# Designing a minibinder for an AlpA family phage regulatory protein

A phenylalanine offers its aromatic ring at one end of a largely helical site on this target, an AlpA family phage regulatory protein from an unclassified Methylobacterium. Every structure here is modelled, and every gain, loss or tie is a computed estimate rather than a measurement.

Target sequence: MAHSYLDDLPREVASQIAMNRIVGAAEAASFCNYSLPHWRRLYRAKRVPAPVKLNGRKVGWKLGTLIEFNSQRSGY

Starting binder, 73 residues: FMELVFKYLEYILKGYPPSEARRATKKEFLKVMKKENHSKKSQRIIWKILLPIFDEIDKVLKVMEREGLIKFQ

Folding the sequences together gives this model.
Amino acid sequence: MAHSYLDDLPREVASQIAMNRIVGAAEAASFCNYSLPHWRRLYRAKRVPAPVKLNGRKVGWKLGTLIEFNSQRSGY
Amino acid sequence: FMELVFKYLEYILKGYPPSEARRATKKEFLKVMKKENHSKKSQRIIWKILLPIFDEIDKVLKVMEREGLIKFQ
């Protein structure tokens, strides 16, 4: 850490905090502009990114995964 | 979306208190929500996703400043 200019470090930390955040199905649906029932149909059909397992039986999505998914959709 | 996170970070590094940084960032958030045509319900949910991220940024930046890794202006 000999560099006198550290602006990139806070940006990388903030990016990791945001991209690693896990959201539930309702949040993922709203984030991607789907209703919750529609999001669940797409996820079961493997048309949206697969969730990760949370503690117990709950599933969630990494926000970074959802950001990438939205970018790919909007690029058509 | 990440531009909103980085906008918040810029305010914090300039020394804005978190309440002021959130208020300033919310202005940009509303512009993005209008551009992407999110419903009011979706806007509330998305803002609720951002708030814990801002809280965590506040905590981590305070630790980093205490450890000498960053310096606020």
């Amino acid at each position: 850490m000999a560099h006198s200019y550290l602006d990139d470090l806070p940006r990388e930390v903030a990016s990791q905090i945001a991209m690693n955040r896990i959201v539930g199905a309702a949040e993922a649906a709203s984030f991607c502009n789907y209703s919750l029932p529609h999001w669940r149909r797409l996820y079961r059909a493997k048309r949206v990114p697969a969730p990760v397992k949370l503690n117990g039986r709950k599933v969630g999505w990494k926000l970074g995964t959802l950001i990438e998914f939205n970018s790919q959709r909007s690029g058509y | 979306f990440m531009e909103l996170v980085f906008k918040y970070l810029e305010y914090i590094l300039k020394g804005y208190p978190p309440s002021e940084a959130r208020r300033a960032t919310k202005k940009e958030f509303l512009k993005v929500m209008k551009k992407e045509n999110h419903s009011k319900k979706s806007q509330r949910i998305i803002w609720k996703i951002l708030l814990p991220i801002f809280d965590e940024i506040d905590k981590v930046l305070k630790v980093m400043e205490r450890e000498g890794l960053i310096k606020f202006q």

The binder meets the target mainly through its first and third helices. Each variant is built on the incumbent, the best design so far, and compared with it. All replacements are in the binder.

## Variant 1

What do Leu13→Phe and Met64→Tyr do? The variant scores about level with the incumbent and is not kept. Phe13, in helix 1, still touches target Pro10, and Tyr64, in helix 3, still covers target Leu9 and Val13. These nonpolar spots seem to accept rings without rewarding them.

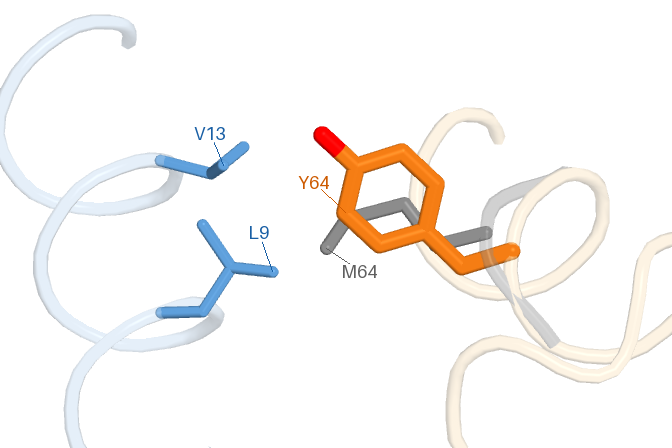
Met64→Tyr beside target Leu9 and Val13, with the old side chain gray, the new one orange and target residues blue. In every panel, a dashed line is a polar contact in that particular model; a bond that most other predictions lack is treated as absent in the text.

## Variant 2

How do Met2→Tyr and Leu9→Gly fare in helix 1? They score below the incumbent. Tyr2 keeps methionine's contacts with target Ala18, Met19 and Ile67 but misses Ser15. Glycine, having no side chain, gives up target Pro10 and Arg11, and may also loosen the helix.

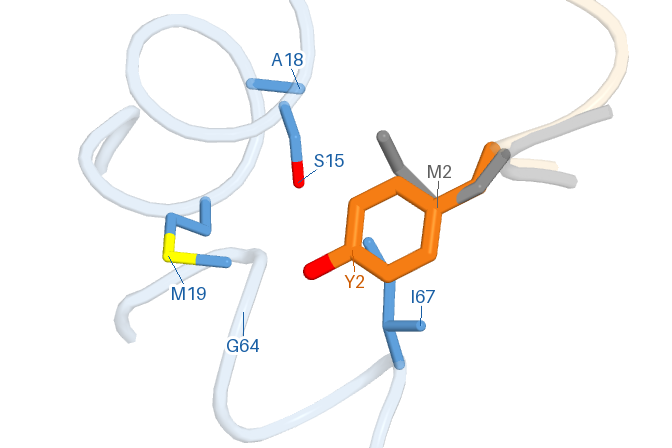
Met2→Tyr with target Ser15, Ala18, Met19 and Ile67.

## Variant 3

What follows from Glu36→Ile and Leu61→Lys? The design scores below the incumbent. Position 36, in helix 2, trades a faint touch on target Asn33 for contact with Tyr76. In helix 3, Lys61 loses leucine's marginal contact with target Pro10, and nearby Ile57 leaves target Ile17, so thinner nonpolar packing may be the cost.

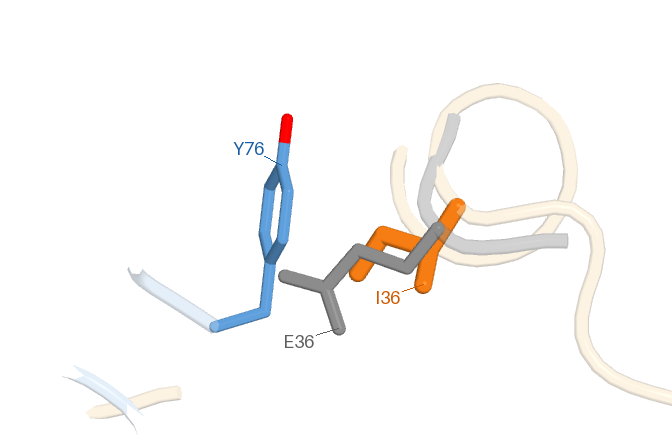
Glu36→Ile beside target Tyr76.

## Variant 4

And Lys41→Tyr with Ser42→Gln, early in helix 3? This pair scores above the incumbent and is carried forward. Ser42 only brushes target Ser30 and Asn33, whereas the longer glutamine rests against both and hydrogen-bonds to Asn33. Tyr41 grazes Ser30, where lysine had no lasting contact, and binder Ile49 gains target Phe31. Either replacement could contribute.

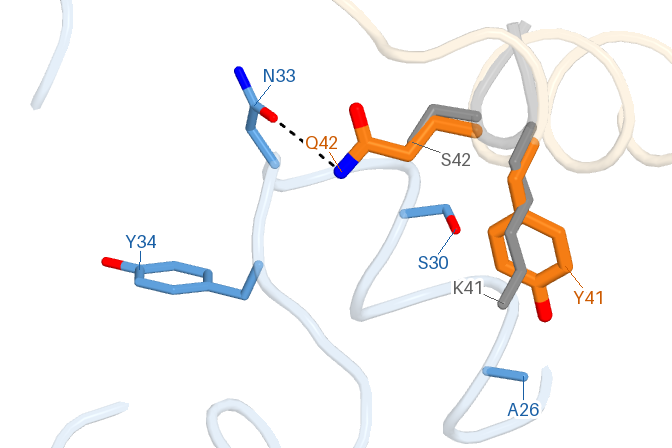
Ser42→Gln and Lys41→Tyr near target Ala26, Ser30, Asn33 and Tyr34.

## Variant 5

Where do the loop replacements His38→Phe and Leu69→Tyr lead? The score falls below the incumbent's. The new rings keep the old partners, target Asn33 and Leu9 respectively. However, binder Glu36 loses its backbone hydrogen bond to Asn33, and Ile49 leaves target Phe31. Phenylalanine, lacking polar groups, may suit the asparagine poorly.

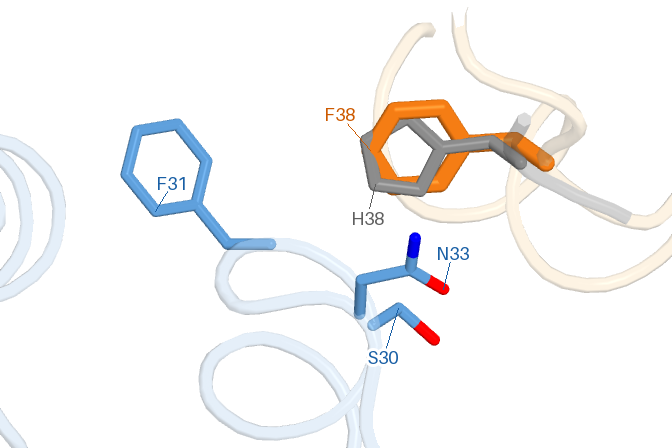
His38→Phe with target Ser30, Phe31 and Asn33.

## Variant 6

Do Phe6→Met and Leu69→Ile make a difference? Hardly: the variant scores on a par with the incumbent, which stays. Met6 keeps target Arg11 and Ser15 and adds Ala14, while Ile69 only skims target Leu6 and Leu9. Position 6 apparently need not be aromatic.

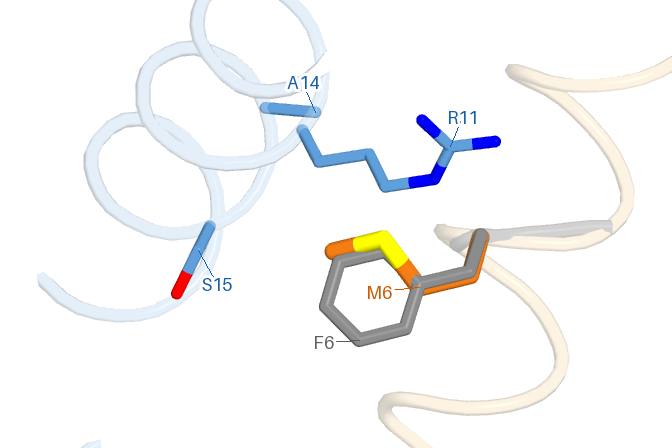
Phe6→Met against target Arg11, Ala14 and Ser15.

## Variant 7

What about Gln42→Ser and Pro52→Ala in helix 3? The result is roughly a tie, and the incumbent stands. Serine keeps target Ser30 but loses Asn33, and alanine retains little of proline's contact with target Arg21. Binder His38 gains a hydrogen bond to the Ser30 backbone, which may compensate. The glutamine's bond to Asn33 looks dispensable.

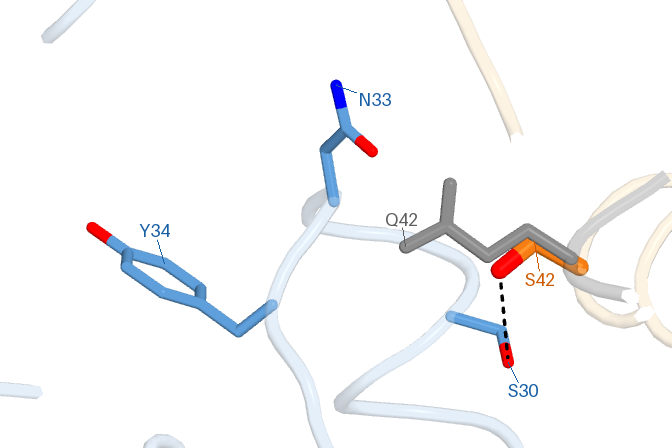
Gln42→Ser near target Ser30, Asn33 and Tyr34.

## Variant 8

How does Met2→His with Gln42→Asp compare? It scores below the incumbent. His2 hydrogen-bonds to target Ser15 and touches Met19 but abandons Ala18 and Ile67. Asp42 hydrogen-bonds to target Ser30 and loses Asn33, as does the backbone of binder Glu36. The new bonds seem not to repay the lost contacts.

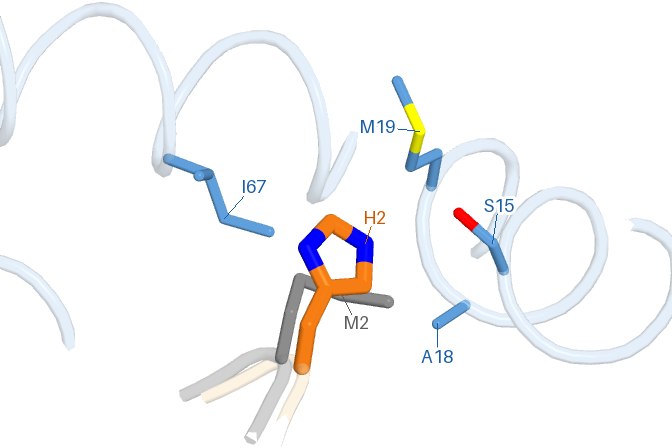
Met2→His among target Ser15, Ala18, Met19 and Ile67.

## Variant 9

What comes of Phe1→Met and His38→Lys, both outside the helices? The variant scores above the incumbent and takes its place. Met1 preserves the packing on target Phe31 and Leu63. Lys38 keeps histidine's contact with target Asn33 and adds hydrogen bonds to it and to the backbone of Ser30 and Phe31, while binder Glu36 and Gln42 lose their bonds to Asn33. Lysine's amine suits the free carbonyls at a helix end, a plausible reason for the gain, though the pairing leaves credit uncertain.

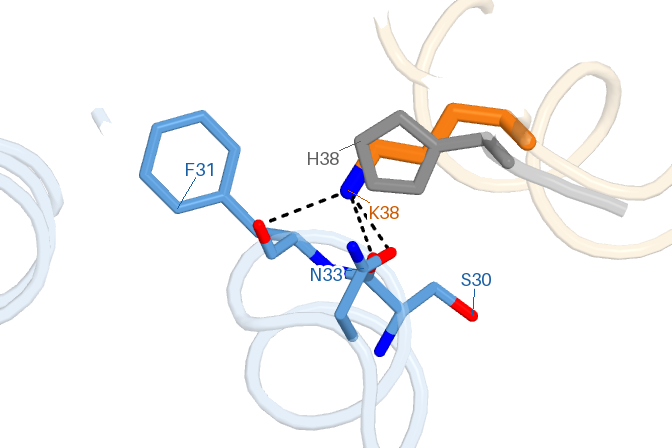
His38→Lys with target Ser30, Phe31 and Asn33.

## Variant 10

What happens with Gln42→Glu and Ile53→Arg? The design scores far below the incumbent. The complex cannot be modelled reliably, so the new contacts are unknown. In the incumbent, Gln42 meets target Ser30 and Ile53 lies on target Ala18 and Arg21. An arginine at 53 could crowd that spot and repel Arg21.

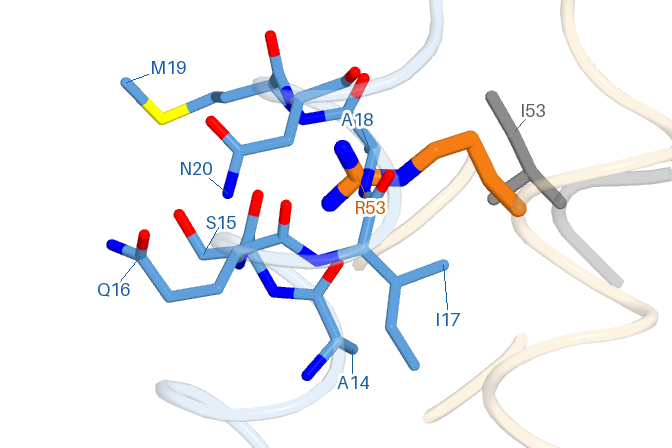
Ile53→Arg laid onto the earlier design's pose, near target Ala14, Ile17 and Ala18.

## Variant 11

How do Met1→Pro and Glu36→Arg turn out? They score below the incumbent. Pro1 keeps target Phe31 and exchanges Leu63 for Ile67, while Arg36 loses glutamate's light touch on target Asn33. Binder Lys38 forfeits both bonds to the target backbone, perhaps disturbed by the new positive charge nearby, and Gln42's restored bond to Asn33 seems insufficient compensation.

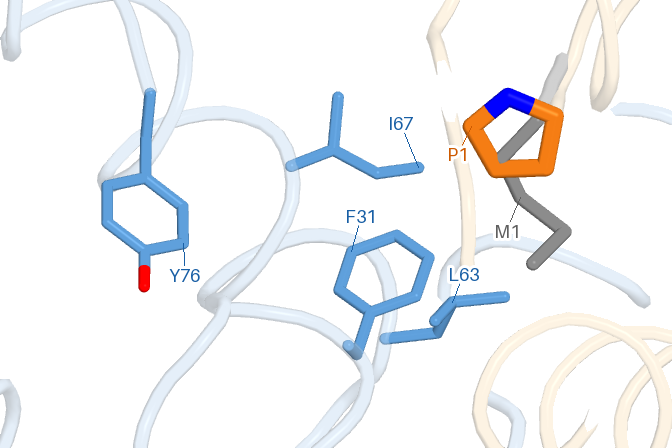
Met1→Pro with target Phe31, Leu63, Ile67 and Tyr76.

## Variant 12

And Val5→Glu with Leu9→Phe in helix 1? This variant scores far below the incumbent. Valine covers target Ala14 and Ala18, but glutamate holds only Ala18, and binder Met1 loses target Leu63. Phe9 keeps target Pro10 and Arg11. Burying a charge against alanine, which cannot pair with it, is a likely penalty.

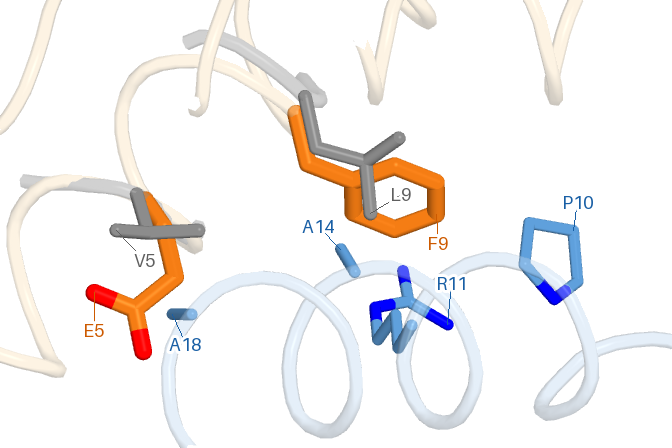
Leu9→Phe and Val5→Glu facing target Pro10, Arg11, Ala14 and Ala18.

## Variant 13

What is the effect of Met2→Lys and Leu9→Glu? The pair scores below the incumbent. Lys2 retains target Met19 but sheds Ser15, Ala18 and Ile67. Glu9 touches target Pro10 and Ala14 and hydrogen-bonds to the Arg11 backbone. Again, a new hydrogen bond appears not to offset lost nonpolar cover.

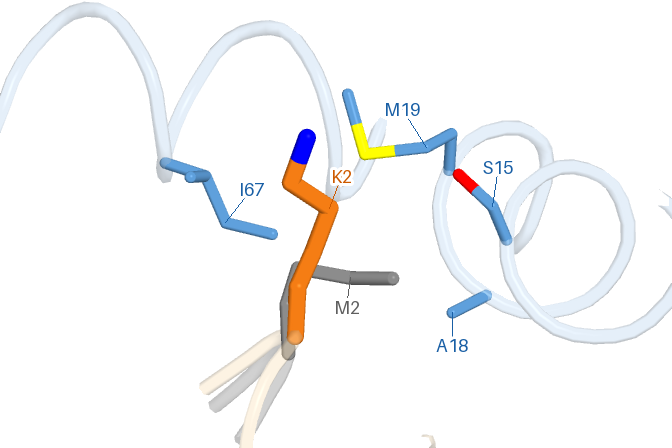
Met2→Lys near target Ser15, Ala18, Met19 and Ile67.

## Variant 14

Where do Val5→Phe and Tyr41→Leu land? They score about even with the incumbent and are dropped. Phe5 keeps target Ala18 and swaps Ala14 for Leu63, which binder Met1 relinquishes. Leu41 loses tyrosine's faint contacts with target Ala26 and Ser30. Position 5 seems to tolerate bulk better than charge.

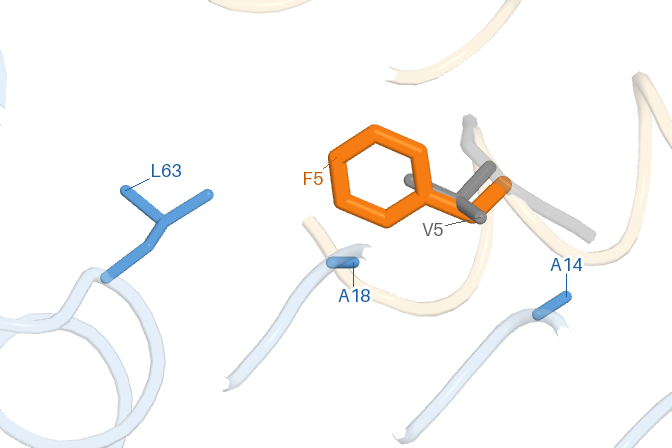
Val5→Phe with target Ala14, Ala18 and Leu63.

## Variant 15

What do Phe29→Ala and Pro52→Gly bring? The variant scores above the incumbent, and both replacements are kept. Position 29, in helix 2, has no lasting target contact either way, and Gly52 only grazes target Arg21, which proline rests against. Binder Glu36 regains its backbone bond to target Asn33, but the contacts explain little. Removing proline might relax helix 3, although alanine there came with no gain in variant 7.

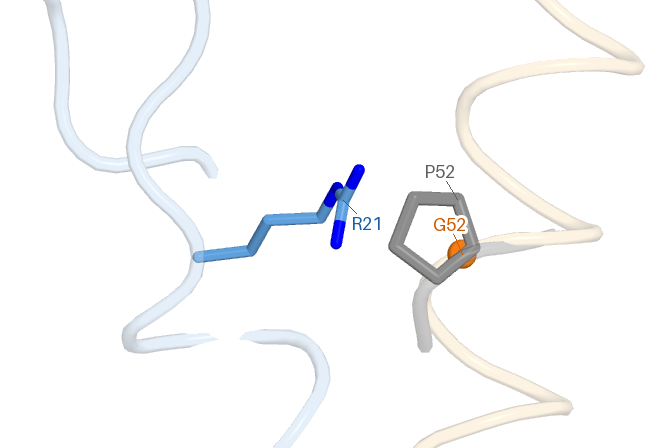
Pro52→Gly beside target Arg21.

## Variant 16

How about Met1→Val and Glu56→Lys? The score drops far below the incumbent's. Val1 loses all of methionine's partners, target Phe31, Leu63 and Ile67. Position 56, in helix 3, moves from target Ile17 to Phe31, while binder Ile46 leaves Ser30 and Phe31. The binder appears to settle in a different pose, which either replacement could cause.

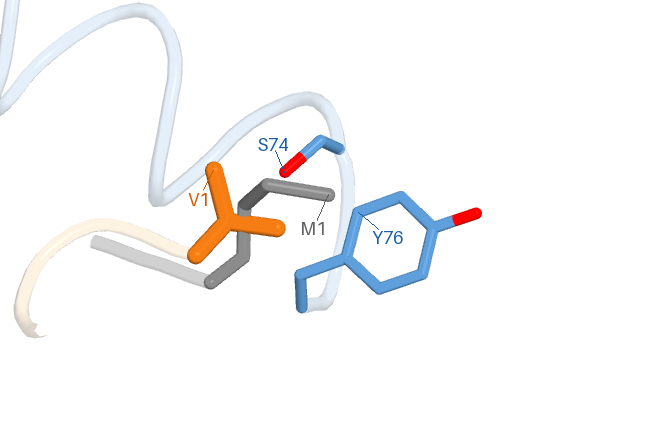
Met1→Val, with the old binder laid onto the new pose, near target Ser74 and Tyr76.

## Variant 17

What results from Leu9→Phe and Ile45→Lys? The design scores below the incumbent. Phe9 adds target Ala14 to Pro10 and Arg11, but neighboring Leu13 of the binder loses Pro10. In helix 3, Lys45 keeps target Ser30 and shifts from Glu27 to Ala26, forming no salt bridge that might justify its charge.

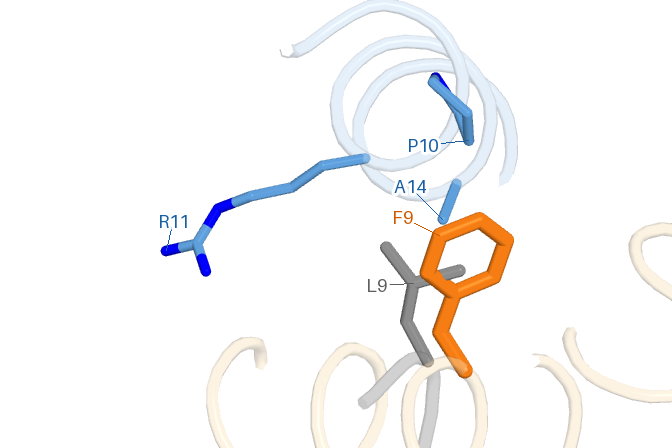
Leu9→Phe against target Pro10, Arg11 and Ala14.

## Variant 18

How do Met1→Leu and Phe6→Gln perform? Together they score below the incumbent. Leu1 holds target Phe31 and Leu63 but misses Ile67. Gln6 hydrogen-bonds to target Ser15 and the Arg11 backbone, both residues that phenylalanine lies against. Those bonds may merely replace bonds to water while nonpolar contact shrinks.

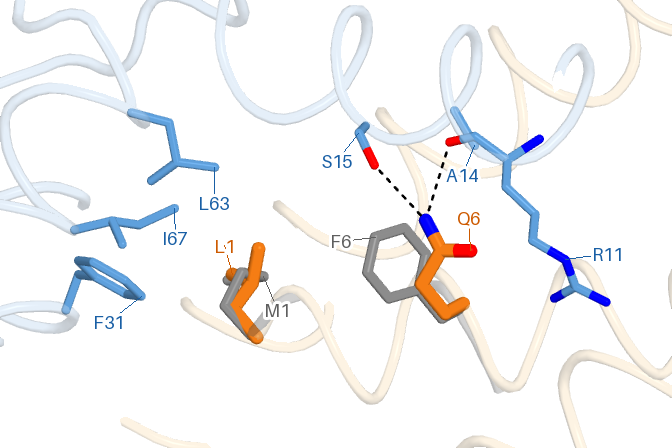
Met1→Leu and Phe6→Gln with target Arg11, Ser15, Phe31, Leu63 and Ile67.

## What this target wants

The best design is variant 15, which scores far above the start and has a confidently predicted interface. It carries Phe1→Met, Phe29→Ala, His38→Lys, Lys41→Tyr, Ser42→Gln and Pro52→Gly.

Final binder: MMELVFKYLEYILKGYPPSEARRATKKEALKVMKKENKSKYQQRIIWKILLGIFDEIDKVLKVMEREGLIKFQ

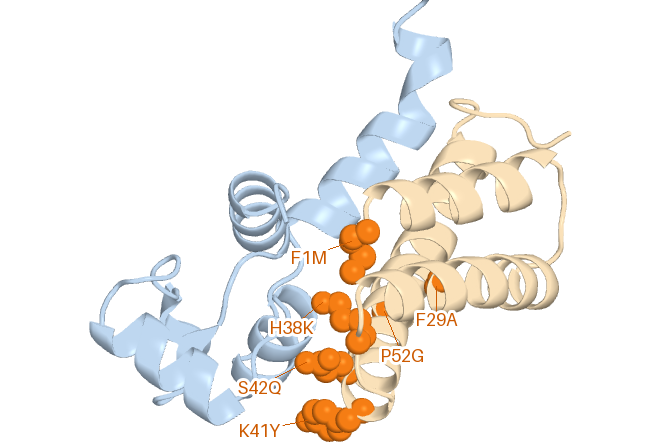
The final complex, with the target pale blue, the binder pale orange and side chains that differ from the start as orange spheres.

Because replacements come in pairs, single-position lessons are inferences. The predictions favor nonpolar side chains at the binder's start: methionine at 1 for target Phe31, Leu63 and Ile67, methionine at 2 for Ala18, Met19 and Ile67, valine or phenylalanine at 5 for Ala18, phenylalanine or methionine at 6 for Arg11 and Ser15, and leucine at 9 for Pro10.

In helix 3, the models retain isoleucines at 45, 46, 49, 53 and 57, with Val60 and Met64, covering the target from Phe31 through Ile17 to Leu9, though most go untested. The favored polar anchor is binder Lys38, bonding to target Asn33 and the backbone of Ser30 and Phe31. Position 42 accepts neutral glutamine or serine, and 52 can be small.

The predictions argue against charge at binder positions 2, 5, 9, 45 and 53, acids at 42, and shorter side chains at 1. Above all, they discourage trading nonpolar packing for an isolated hydrogen bond.